Mutating an antibody against a DUF6294 protein

A glutamate sits on a strand at the heart of this site, with tyrosines and a valine nearby and aspartates and arginines around them. The target is a DUF6294 domain-containing protein from a Candidatus Rokubacteria bacterium, and the binder is an antibody Fv. All structures and binding outcomes here come from computation, and none is measured.

Target sequence: MAIFPSVGGRRGFKSWTWSDWTIGDLHLEYGTLTLESRGRAHFECVTYTTRRNGPDHWWAGFSLETREGVKLHAEPPRAGIAMPDDGPGVRYRWSFDFSYEASNFARIARVVQNAAR

Starting antibody: VH: EVQLQESGPSLVKPSQTLSLTCSVTGDSNTNILRSWIRKFPGNKLEYMGYIDGRGNTYYHPSLKSRISITRDTSKNQYYLQLNSVTTEDTATYYCARGSSSYWGQGTSVTVSS VL: DIVLTQSPATLSVTPGDSVSLSCRASQSVQDFLHWYQQKSHESPRLLIKYATILESGIPSRFSGSGSGTDFTLSINSVETEDFGMYFCQQDKNDPSTFGGGTKLEIK

In silico complex, binder last:
């Protein structure tokens, strides 16, 4: 499911989703970045690890860009919660917020997640 | 575009081993969990187990002594073996991707003399 | 094992009615509760994930609510294609388990 930018509303929002993204043993099962027109961003996701020698972290950062690829905001990667050596039967829900310049909301048309382990 | 296709015998005799293959096309991710789920007559679903990207498995405790899930990542195929079947193992068997977000078409298996 | 109890077992409705299907867990599954539709001779189709999130491609007349132990799938203005079986699933704890299903049928 994707939420497209609102047209005509004062309190619009935009969202991007990722599903089943794997980097080695790290898995982002589902994740959503939601931008509010007031300049607030919320990332929320479910992750797990298949590695037994933890702890592991999914690192997430974001580039907010125009349609042409001009970077309007670069949010550096930060570590998600620690995922102890529990194996893949345990899912972890976590989130974080960040701010971006509200006047850029209308121009943001793409998001790149810069993920790492 | 992802397709999961189960294959194997539709009839197995009691005490034999049921062997099923899940063939995956349109998805090159070998690190994601692959699951086996079955549906009994009467619409009861049972999550049988999974195999992860490292080859580690989880099996439902009621099946642990009889079940084996394996894989051949070079063929993008996943296998279910269920030993010593009885008529109570008659079901439709599905393979599934990840947290069961996408299911194969299923294959009907009858265990009968 | 976490037991999921779905009610009612059968729900007979006329197209255009709005309905709610219940799923109750024997212990908290937080929001790790998912809803599936299965029509005759088809595979289960994911409708709602994580209790409230509509799966891509699923009509907006479907919605989910609840957390912890009590969950609801709602269908606003049932259409003829909606008749069939509905299952809830938890994957908070291994083994993952399913509810017994609710049959939605035409009155």
């Amino acid at each position: 499911m994707a939420i497209f930018p609102s047209v005509g509303g004062r309190r619009g929002f935009k969202s991007w989703t990722w599903s089943d993204w794997t980097i080695g043993d790290l898995h982002l099962e589902y994740g959503t970045l939601t931008l509010e027109s007031r300049g607030r961003a919320h990332f929320e996701c479910v992750t797990y690890t298949t590695r037994r020698n933890g702890p592991d972290h999914w690192w997430a950062g974001f580039s907010l860009e125009t349609r042409e690829g001009v970077k309007l905001h670069a949010e550096p990667p930060r570590a998600g919660i620690a995922m102890p050596d529990d194996g893949p039967g345990v899912r972890y829900r976590w989130s974080f917020d960040f701010s971006y310049e509200a006047s850029n909301f209308a121009r943001i048309a793409r998001v790149v997640q810069n993920a790492a382990r | 575009e992802v397709q999961l296709q189960e294959s194997g015998p539709s009839l197995v005799k009691p005490s034999q081993t049921l062997s099923l293959t899940c063939s995956v096309t349109g998805d090159s991710n070998t690190n994601i969990l692959r699951s086996w789920i079955r549906k009994f007559p009467g619409n009861k679903l049972e999550y049988m187990g999974y195999i992860d990207g490292r080859g580690n498995t989880y099996y439902h405790p009621s099946l642990k002594s009889r079940i084996s899930i394996t894989r051949d990542t070079s063929k993008n195929q996943y296998y279910l073996q269920l030993n010593s079947v009885t008529t109570e193992d008659t079901a439709t068997y599905y393979c599934a991707r990840g947290s069961s977000s996408y299911w194969g078409q299923g294959t009907s298996v009858t265990v009968s003399s | 094992d976490i037991v999921l109890t779905q009610s009612p077992a059968t729900l007979s409705v006329t197209p255009g009615d709005s309905v709610s299907l219940s799923c109750r867990a024997s212990q908290s599954v937080q929001d790790f509760l998912h809803w599936y539709q299965q029509k005759s001779h088809e595979s289960p189709r994911l409708l709602i994930k994580y209790a409230t999130i509509l799966e891509s491609g699923i009509p907006s007349r479907f919605s989910g609510s609840g957390s912890g132990t009590d969950f609801t799938l709602s269908i606003n203005s049932v259409e003829t294609e909606d008749f069939g079986m509905y299952f809830c699933q938890q994957d908070k704890n291994d083994p993952s388990t399913f509810g017994g299903g609710t049959k939605l049928e035409i009155k």

Numbering is sequential along each chain, rather than by an antibody scheme. Each mutant is built on and compared with the template, meaning the best design so far, which is initially the starting antibody.

The first mutant has histidine in place of light-chain Phe32, a CDR-L1 residue resting against target Val46 and Arg91. The mutation is predicted to be strongly unfavorable for binding. The model finds no reliable placement for the antibody. Histidine is smaller and more polar, so it probably makes a poorer cover for the valine and the arginine's hydrocarbon stem.

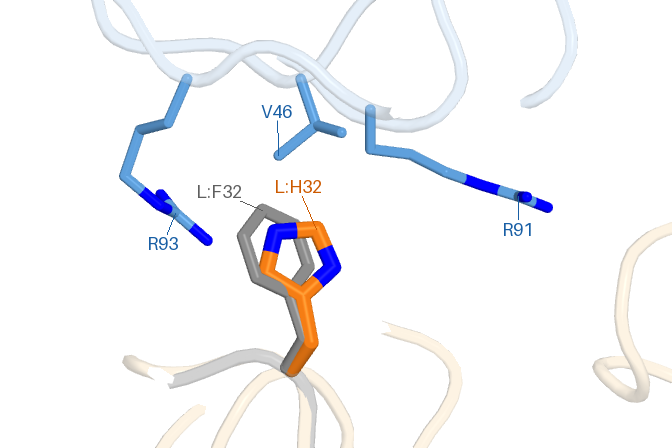
Histidine in place of light-chain Phe32, laid onto the template's pose near target Val46, Arg91 and Arg93, with the old side chain gray, the new one orange and the target blue. The close-ups each come from a single predicted structure, whose polar contacts are dashed; some don't hold up in repeat predictions, and the text doesn't count them.

In CDR-H2, the next mutant puts phenylalanine in place of heavy-chain Tyr50, asparagine in place of Asp52 and tyrosine in place of Asn56. The old tyrosine contacts target Pro88, while the aspartate meets target Thr50 and the asparagine grazes it. With these mutations, the antibody appears in the model to bind far less tightly. No convincing complex emerges, and the loss cannot be assigned to any one change.

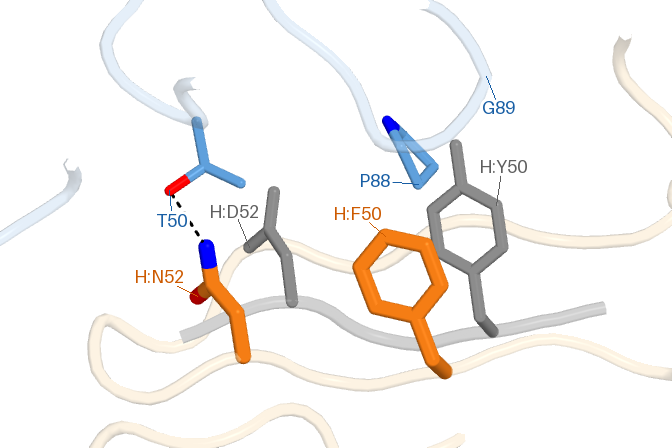
Phenylalanine and asparagine in place of heavy-chain Tyr50 and Asp52, with target Thr50, Pro88 and Gly89.

Light-chain Asp31, in CDR-L1, forms a salt bridge with target Arg93. According to the structural model, lysine in place of Asp31 greatly decreases binding. The binding orientation becomes uncertain, likely because an attractive pair gives way to two positive charges facing each other.

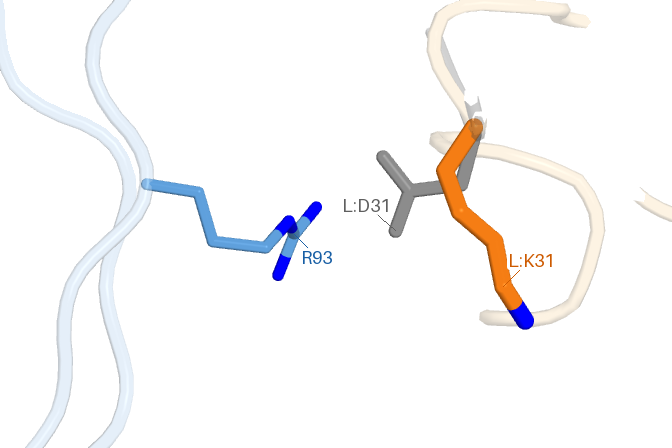
Lysine in place of light-chain Asp31, laid onto the template's pose beside target Arg93.

Another mutant combines leucine in place of heavy-chain Asn29, glycine in place of heavy-chain Leu33 and asparagine in place of light-chain Asp94. In CDR-H1, Asn29 hydrogen-bonds to target Thr22 and Leu33 lies against target Tyr48 and Pro88; in CDR-L3, Asp94 brushes target Gly89. The predicted outcome is a large loss of affinity. There is no dependable structure to inspect, but giving up both a hydrogen-bonding group and a hydrophobic side chain is a plausible cause.

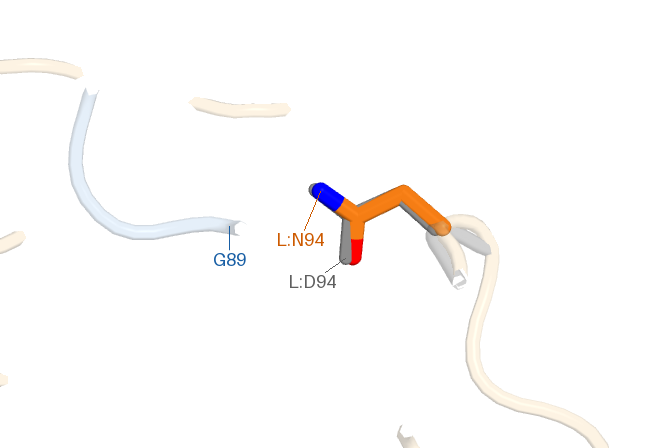
Asparagine in place of light-chain Asp94, laid onto the template's pose near target Gly89.

Glutamate in place of heavy-chain Asp52 lengthens the side chain touching target Thr50 while keeping its charge. In predicted binding, this makes the antibody inferior to the template. The glutamate contacts target Pro88 instead, and heavy-chain Leu33 loses touch with target Tyr48. The extra methylene apparently disturbs a fit that suits the shorter acid.

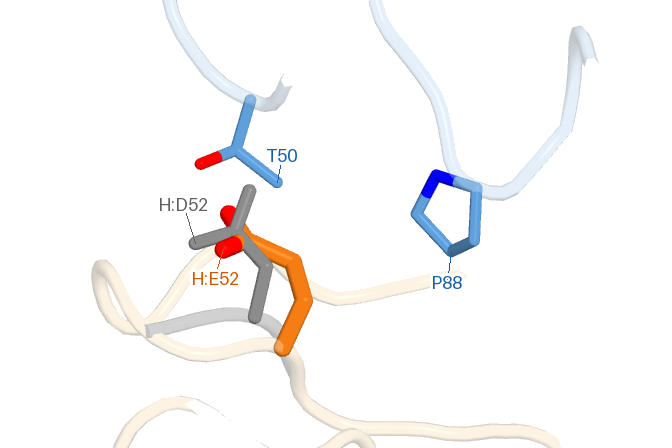
Glutamate in place of heavy-chain Asp52, with target Thr50 and Pro88.

Valine in place of light-chain Leu54 alters a CDR-L2 position that has no consistent contact with the target. The mutation is predicted to be about neutral for binding. Valine makes no lasting contact either, which probably explains the indifference, and the template keeps its leucine.

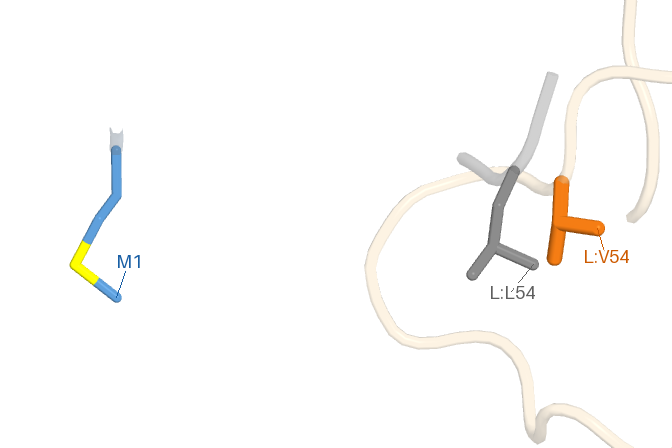
Valine in place of light-chain Leu54, with target Met1.

In the same loop, light-chain Tyr50 hydrogen-bonds to target Glu29 and lays its ring against target Tyr30 and Val46. With serine in place of Tyr50, the antibody is expected to bind much less tightly. The model cannot settle on a complex. Serine retains a hydroxyl, but is presumably too short to reach the glutamate or cover the hydrophobic patch.

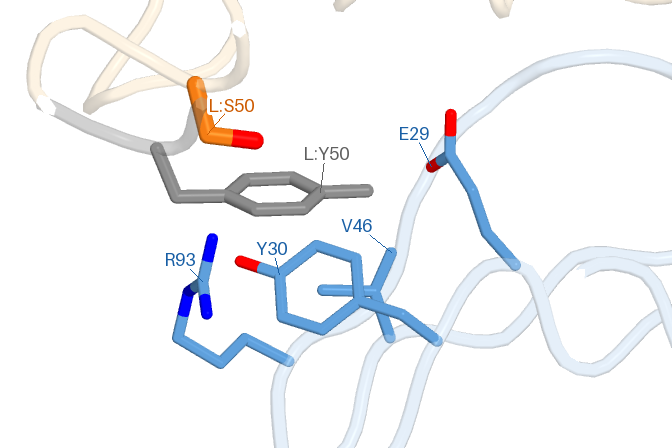
Serine in place of light-chain Tyr50, with target Glu29, Tyr30, Val46 and Arg93.

Light-chain Asp91, in CDR-L3, lies close to the like-charged target Glu29. According to the structural model, glutamine in place of Asp91 increases binding. The glutamine only skims target Glu29 and Arg91, so the gain likely comes from removing repulsion. Heavy-chain Ser99 also settles against the glutamate, although heavy-chain Arg54 now lies near another positive charge, target Arg51. This mutant becomes the template.

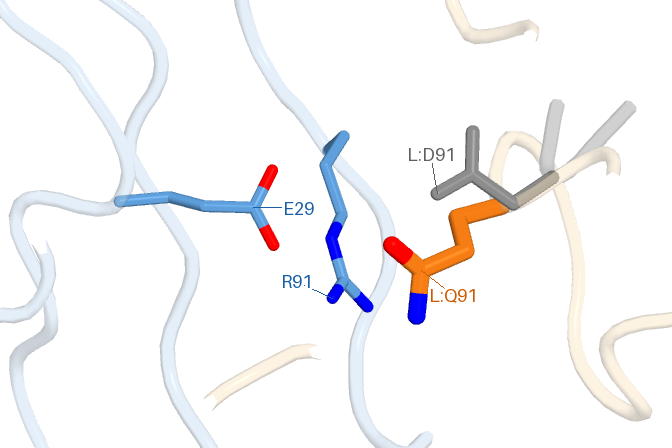
Glutamine in place of light-chain Asp91, with target Glu29 and Arg91.

The next mutant has threonine in place of heavy-chain Ser100, serine in place of light-chain Asp31 and aspartate in place of light-chain Gln91. Ser100, in CDR-H3, has no regular partner, Asp31 pairs with target Arg93, and Gln91 lightly touches target Glu29 and Arg91. The prediction is a steep drop in affinity, and the antibody's placement becomes unreliable. Returning an acid to the neighborhood of Glu29 probably contributes, perhaps compounded by losing the salt bridge.

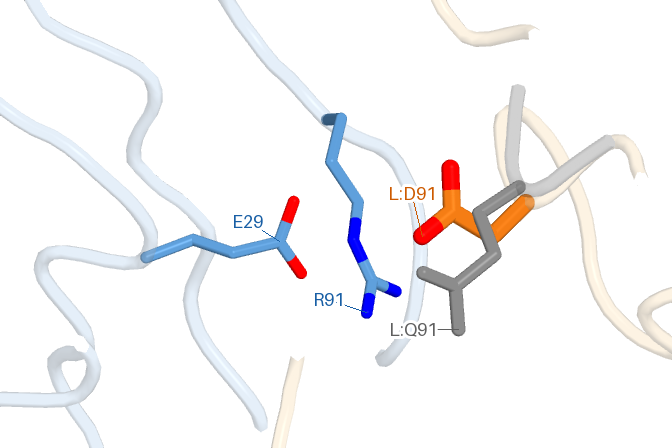
Aspartate in place of light-chain Gln91, with target Glu29 and Arg91.

Three heavy-chain mutations follow: glutamine in place of Tyr50, histidine in place of Arg54 and leucine in place of Ser99. In this template, Tyr50 contacts target Thr50, and Ser99 in CDR-H3 contacts target Glu29. Arg54, in CDR-H2, forms a salt bridge with target Asp25 while lying near target Arg51 and Arg117. For binding, the combination is modelled as far inferior to the template. The glutamine merely grazes target Pro88, the histidine touches target Gly24 and hydrogen-bonds to its backbone, and the leucine stays against Glu29. Heavy-chain Leu33 again leaves target Tyr48. The lost ring, the lost salt bridge and added bulk beside the glutamate could each play a part.

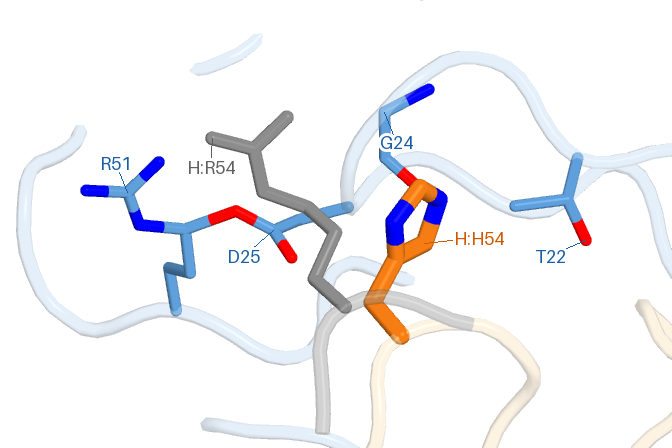
Histidine in place of heavy-chain Arg54, with target Thr22, Gly24, Asp25 and Arg51.

On the light chain, one mutant carries leucine in place of Asp31, glutamine in place of Phe32 and leucine in place of Ile53. The originals engage target Arg93, target Val46 and Arg91, and target Tyr30, respectively. The set is predicted to be highly unfavorable for binding, and yields no trustworthy complex. Losing the phenyl ring fits the earlier result with histidine at that position, though the other mutations may share the blame.

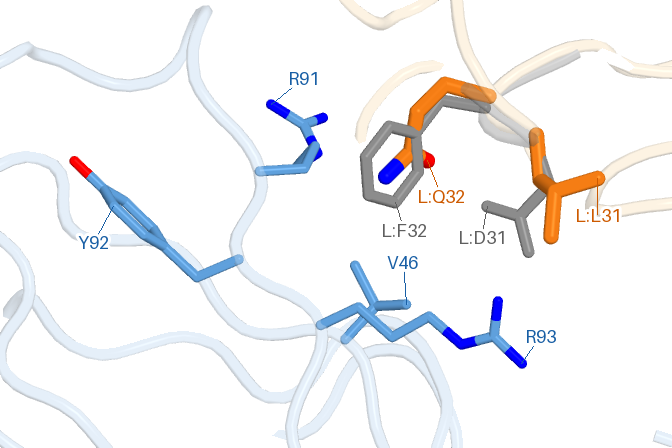
Leucine and glutamine in place of light-chain Asp31 and Phe32, with target Val46, Arg91, Tyr92 and Arg93.

Next come histidine in place of heavy-chain Arg54, glycine in place of heavy-chain Asn56 and phenylalanine in place of light-chain Tyr50. The arginine pairs with target Asp25, which the asparagine brushes, and the tyrosine hydrogen-bonds to target Glu29 while contacting it and target Tyr30 and Val46. With these changes, the modelled antibody appears to bind less tightly. The histidine touches target Gly24, the glycine has no steady partner, and heavy-chain Ser99 leaves Glu29. Phenylalanine keeps the ring contacts without the hydrogen bond. Lost polar interactions likely account for the decline, but their shares are unknown.

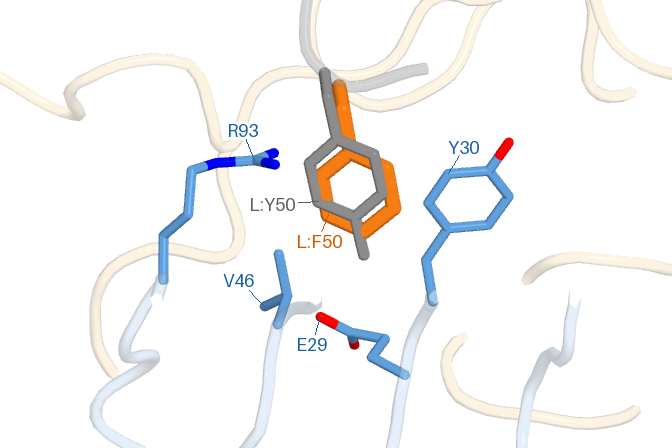
Phenylalanine in place of light-chain Tyr50, with target Glu29, Tyr30, Val46 and Arg93.

Valine in place of heavy-chain Ile32 is paired with lysine in place of light-chain Gln91. The CDR-H1 isoleucine makes only glancing contact with target Asp20 and Thr22, as the glutamine does with target Glu29 and Arg91. According to the model, the pair increases binding. The valine nestles against Asp20. The lysine forms a salt bridge with Glu29 and a backbone hydrogen bond to target Arg91, despite that residue's positive charge. Heavy-chain Ser99 and light-chain Tyr50 lose their close fit against Glu29. The salt bridge is an appealing explanation, but the valine may also help. Both mutations enter the template.

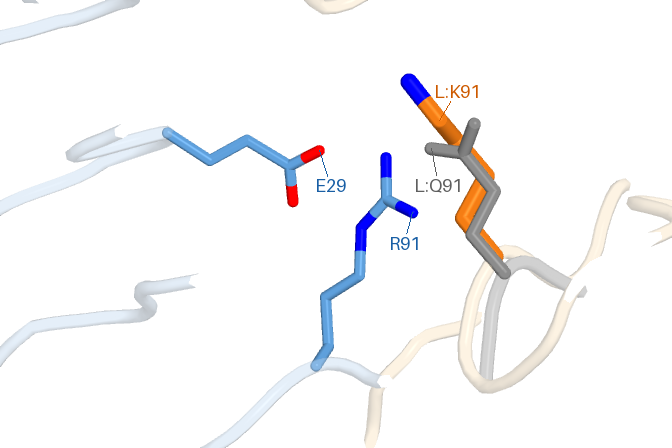
Lysine in place of light-chain Gln91, with target Glu29 and Arg91.

Serine in place of light-chain Asp31 and arginine in place of light-chain Lys91 alter the residues forming salt bridges with target Arg93 and Glu29. The predicted result is essentially no change in affinity. The serine hydrogen-bonds to Arg93, and the arginine keeps the bridge to Glu29 but lacks lysine's backbone hydrogen bond. Light-chain Phe32 gains contact with Arg93, and heavy-chain Asn29 hydrogen-bonds to the backbone of target Asp20. In this setting, a neutral polar partner seems sufficient for Arg93. The template stays as it is.

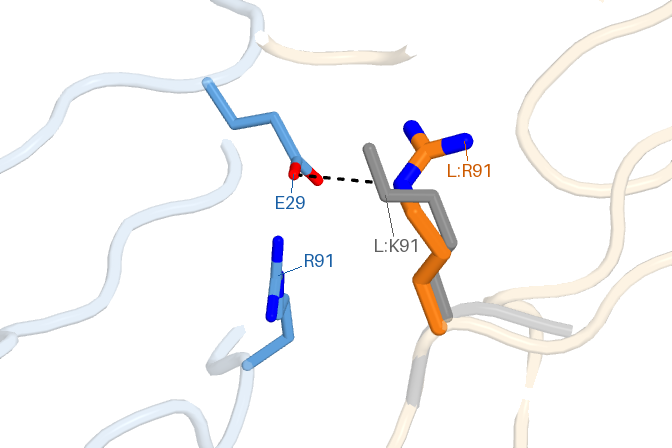
Arginine in place of light-chain Lys91, with target Glu29 and Arg91.

A heavy-chain mutant brings glycine in place of Asn31, phenylalanine in place of Tyr58 and alanine in place of Ser99. Asn31, in CDR-H1, rests on target Thr22, Tyr58 has no stable contact, and Ser99 now hydrogen-bonds to target Asp20, both directly and through backbone. In predicted binding, this mutant is superior to the template. The glycine skims target Thr22 and His27, the phenylalanine remains unengaged, and the alanine keeps the backbone bond while fitting against target Glu29. Heavy-chain Asp52 gains a hydrogen bond and close contact with His27, and heavy-chain Asn29 bonds to the backbone of Asp20. Smaller side chains may let the loops sit more snugly, though no single mutation can be credited. All three are kept.

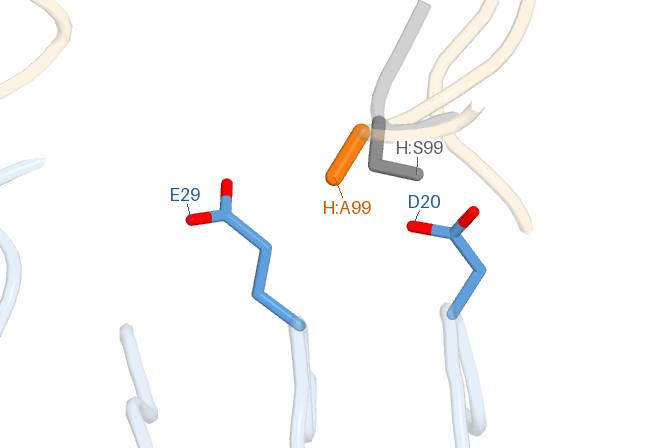
Alanine in place of heavy-chain Ser99, with target Asp20 and Glu29.

This mutant is the best design overall, with a confidently modelled interface and much stronger predicted binding than the start. It carries heavy-chain Gly31, Val32, Phe58 and Ala99, and light-chain Lys91.

Final antibody: VH: EVQLQESGPSLVKPSQTLSLTCSVTGDSNTGVLRSWIRKFPGNKLEYMGYIDGRGNTFYHPSLKSRISITRDTSKNQYYLQLNSVTTEDTATYYCARGASSYWGQGTSVTVSS VL: DIVLTQSPATLSVTPGDSVSLSCRASQSVQDFLHWYQQKSHESPRLLIKYATILESGIPSRFSGSGSGTDFTLSINSVETEDFGMYFCQQKKNDPSTFGGGTKLEIK

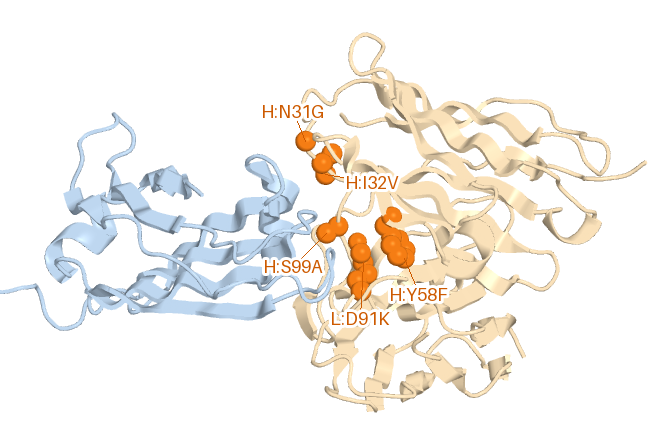
The final complex, with the target pale blue, the antibody pale orange and side chains that differ from the start as orange spheres.

The predictions favor a positive side chain at light-chain 91, facing target Glu29, with glutamine also preferable to aspartate. They favor phenylalanine at light-chain 32 and tyrosine at light-chain 50 to cover target Val46, Tyr30 and Arg91. Target Arg93 suits aspartate at light-chain 31, or possibly serine. On the heavy chain, they favor the short Asp52 near target His27 and Thr50 and, less certainly, small residues at 31, 32 and 99. Heavy-chain Leu33, Tyr50 and Arg54 seem worth keeping, although they change only in combinations, and the unvaried heavy-chain Arg97 supplies a salt bridge to target Asp20. The predictions discourage an acid beside target Glu29, a positive charge facing target Arg93, a longer acid at heavy-chain 52, and smaller polar replacements for the two light-chain rings.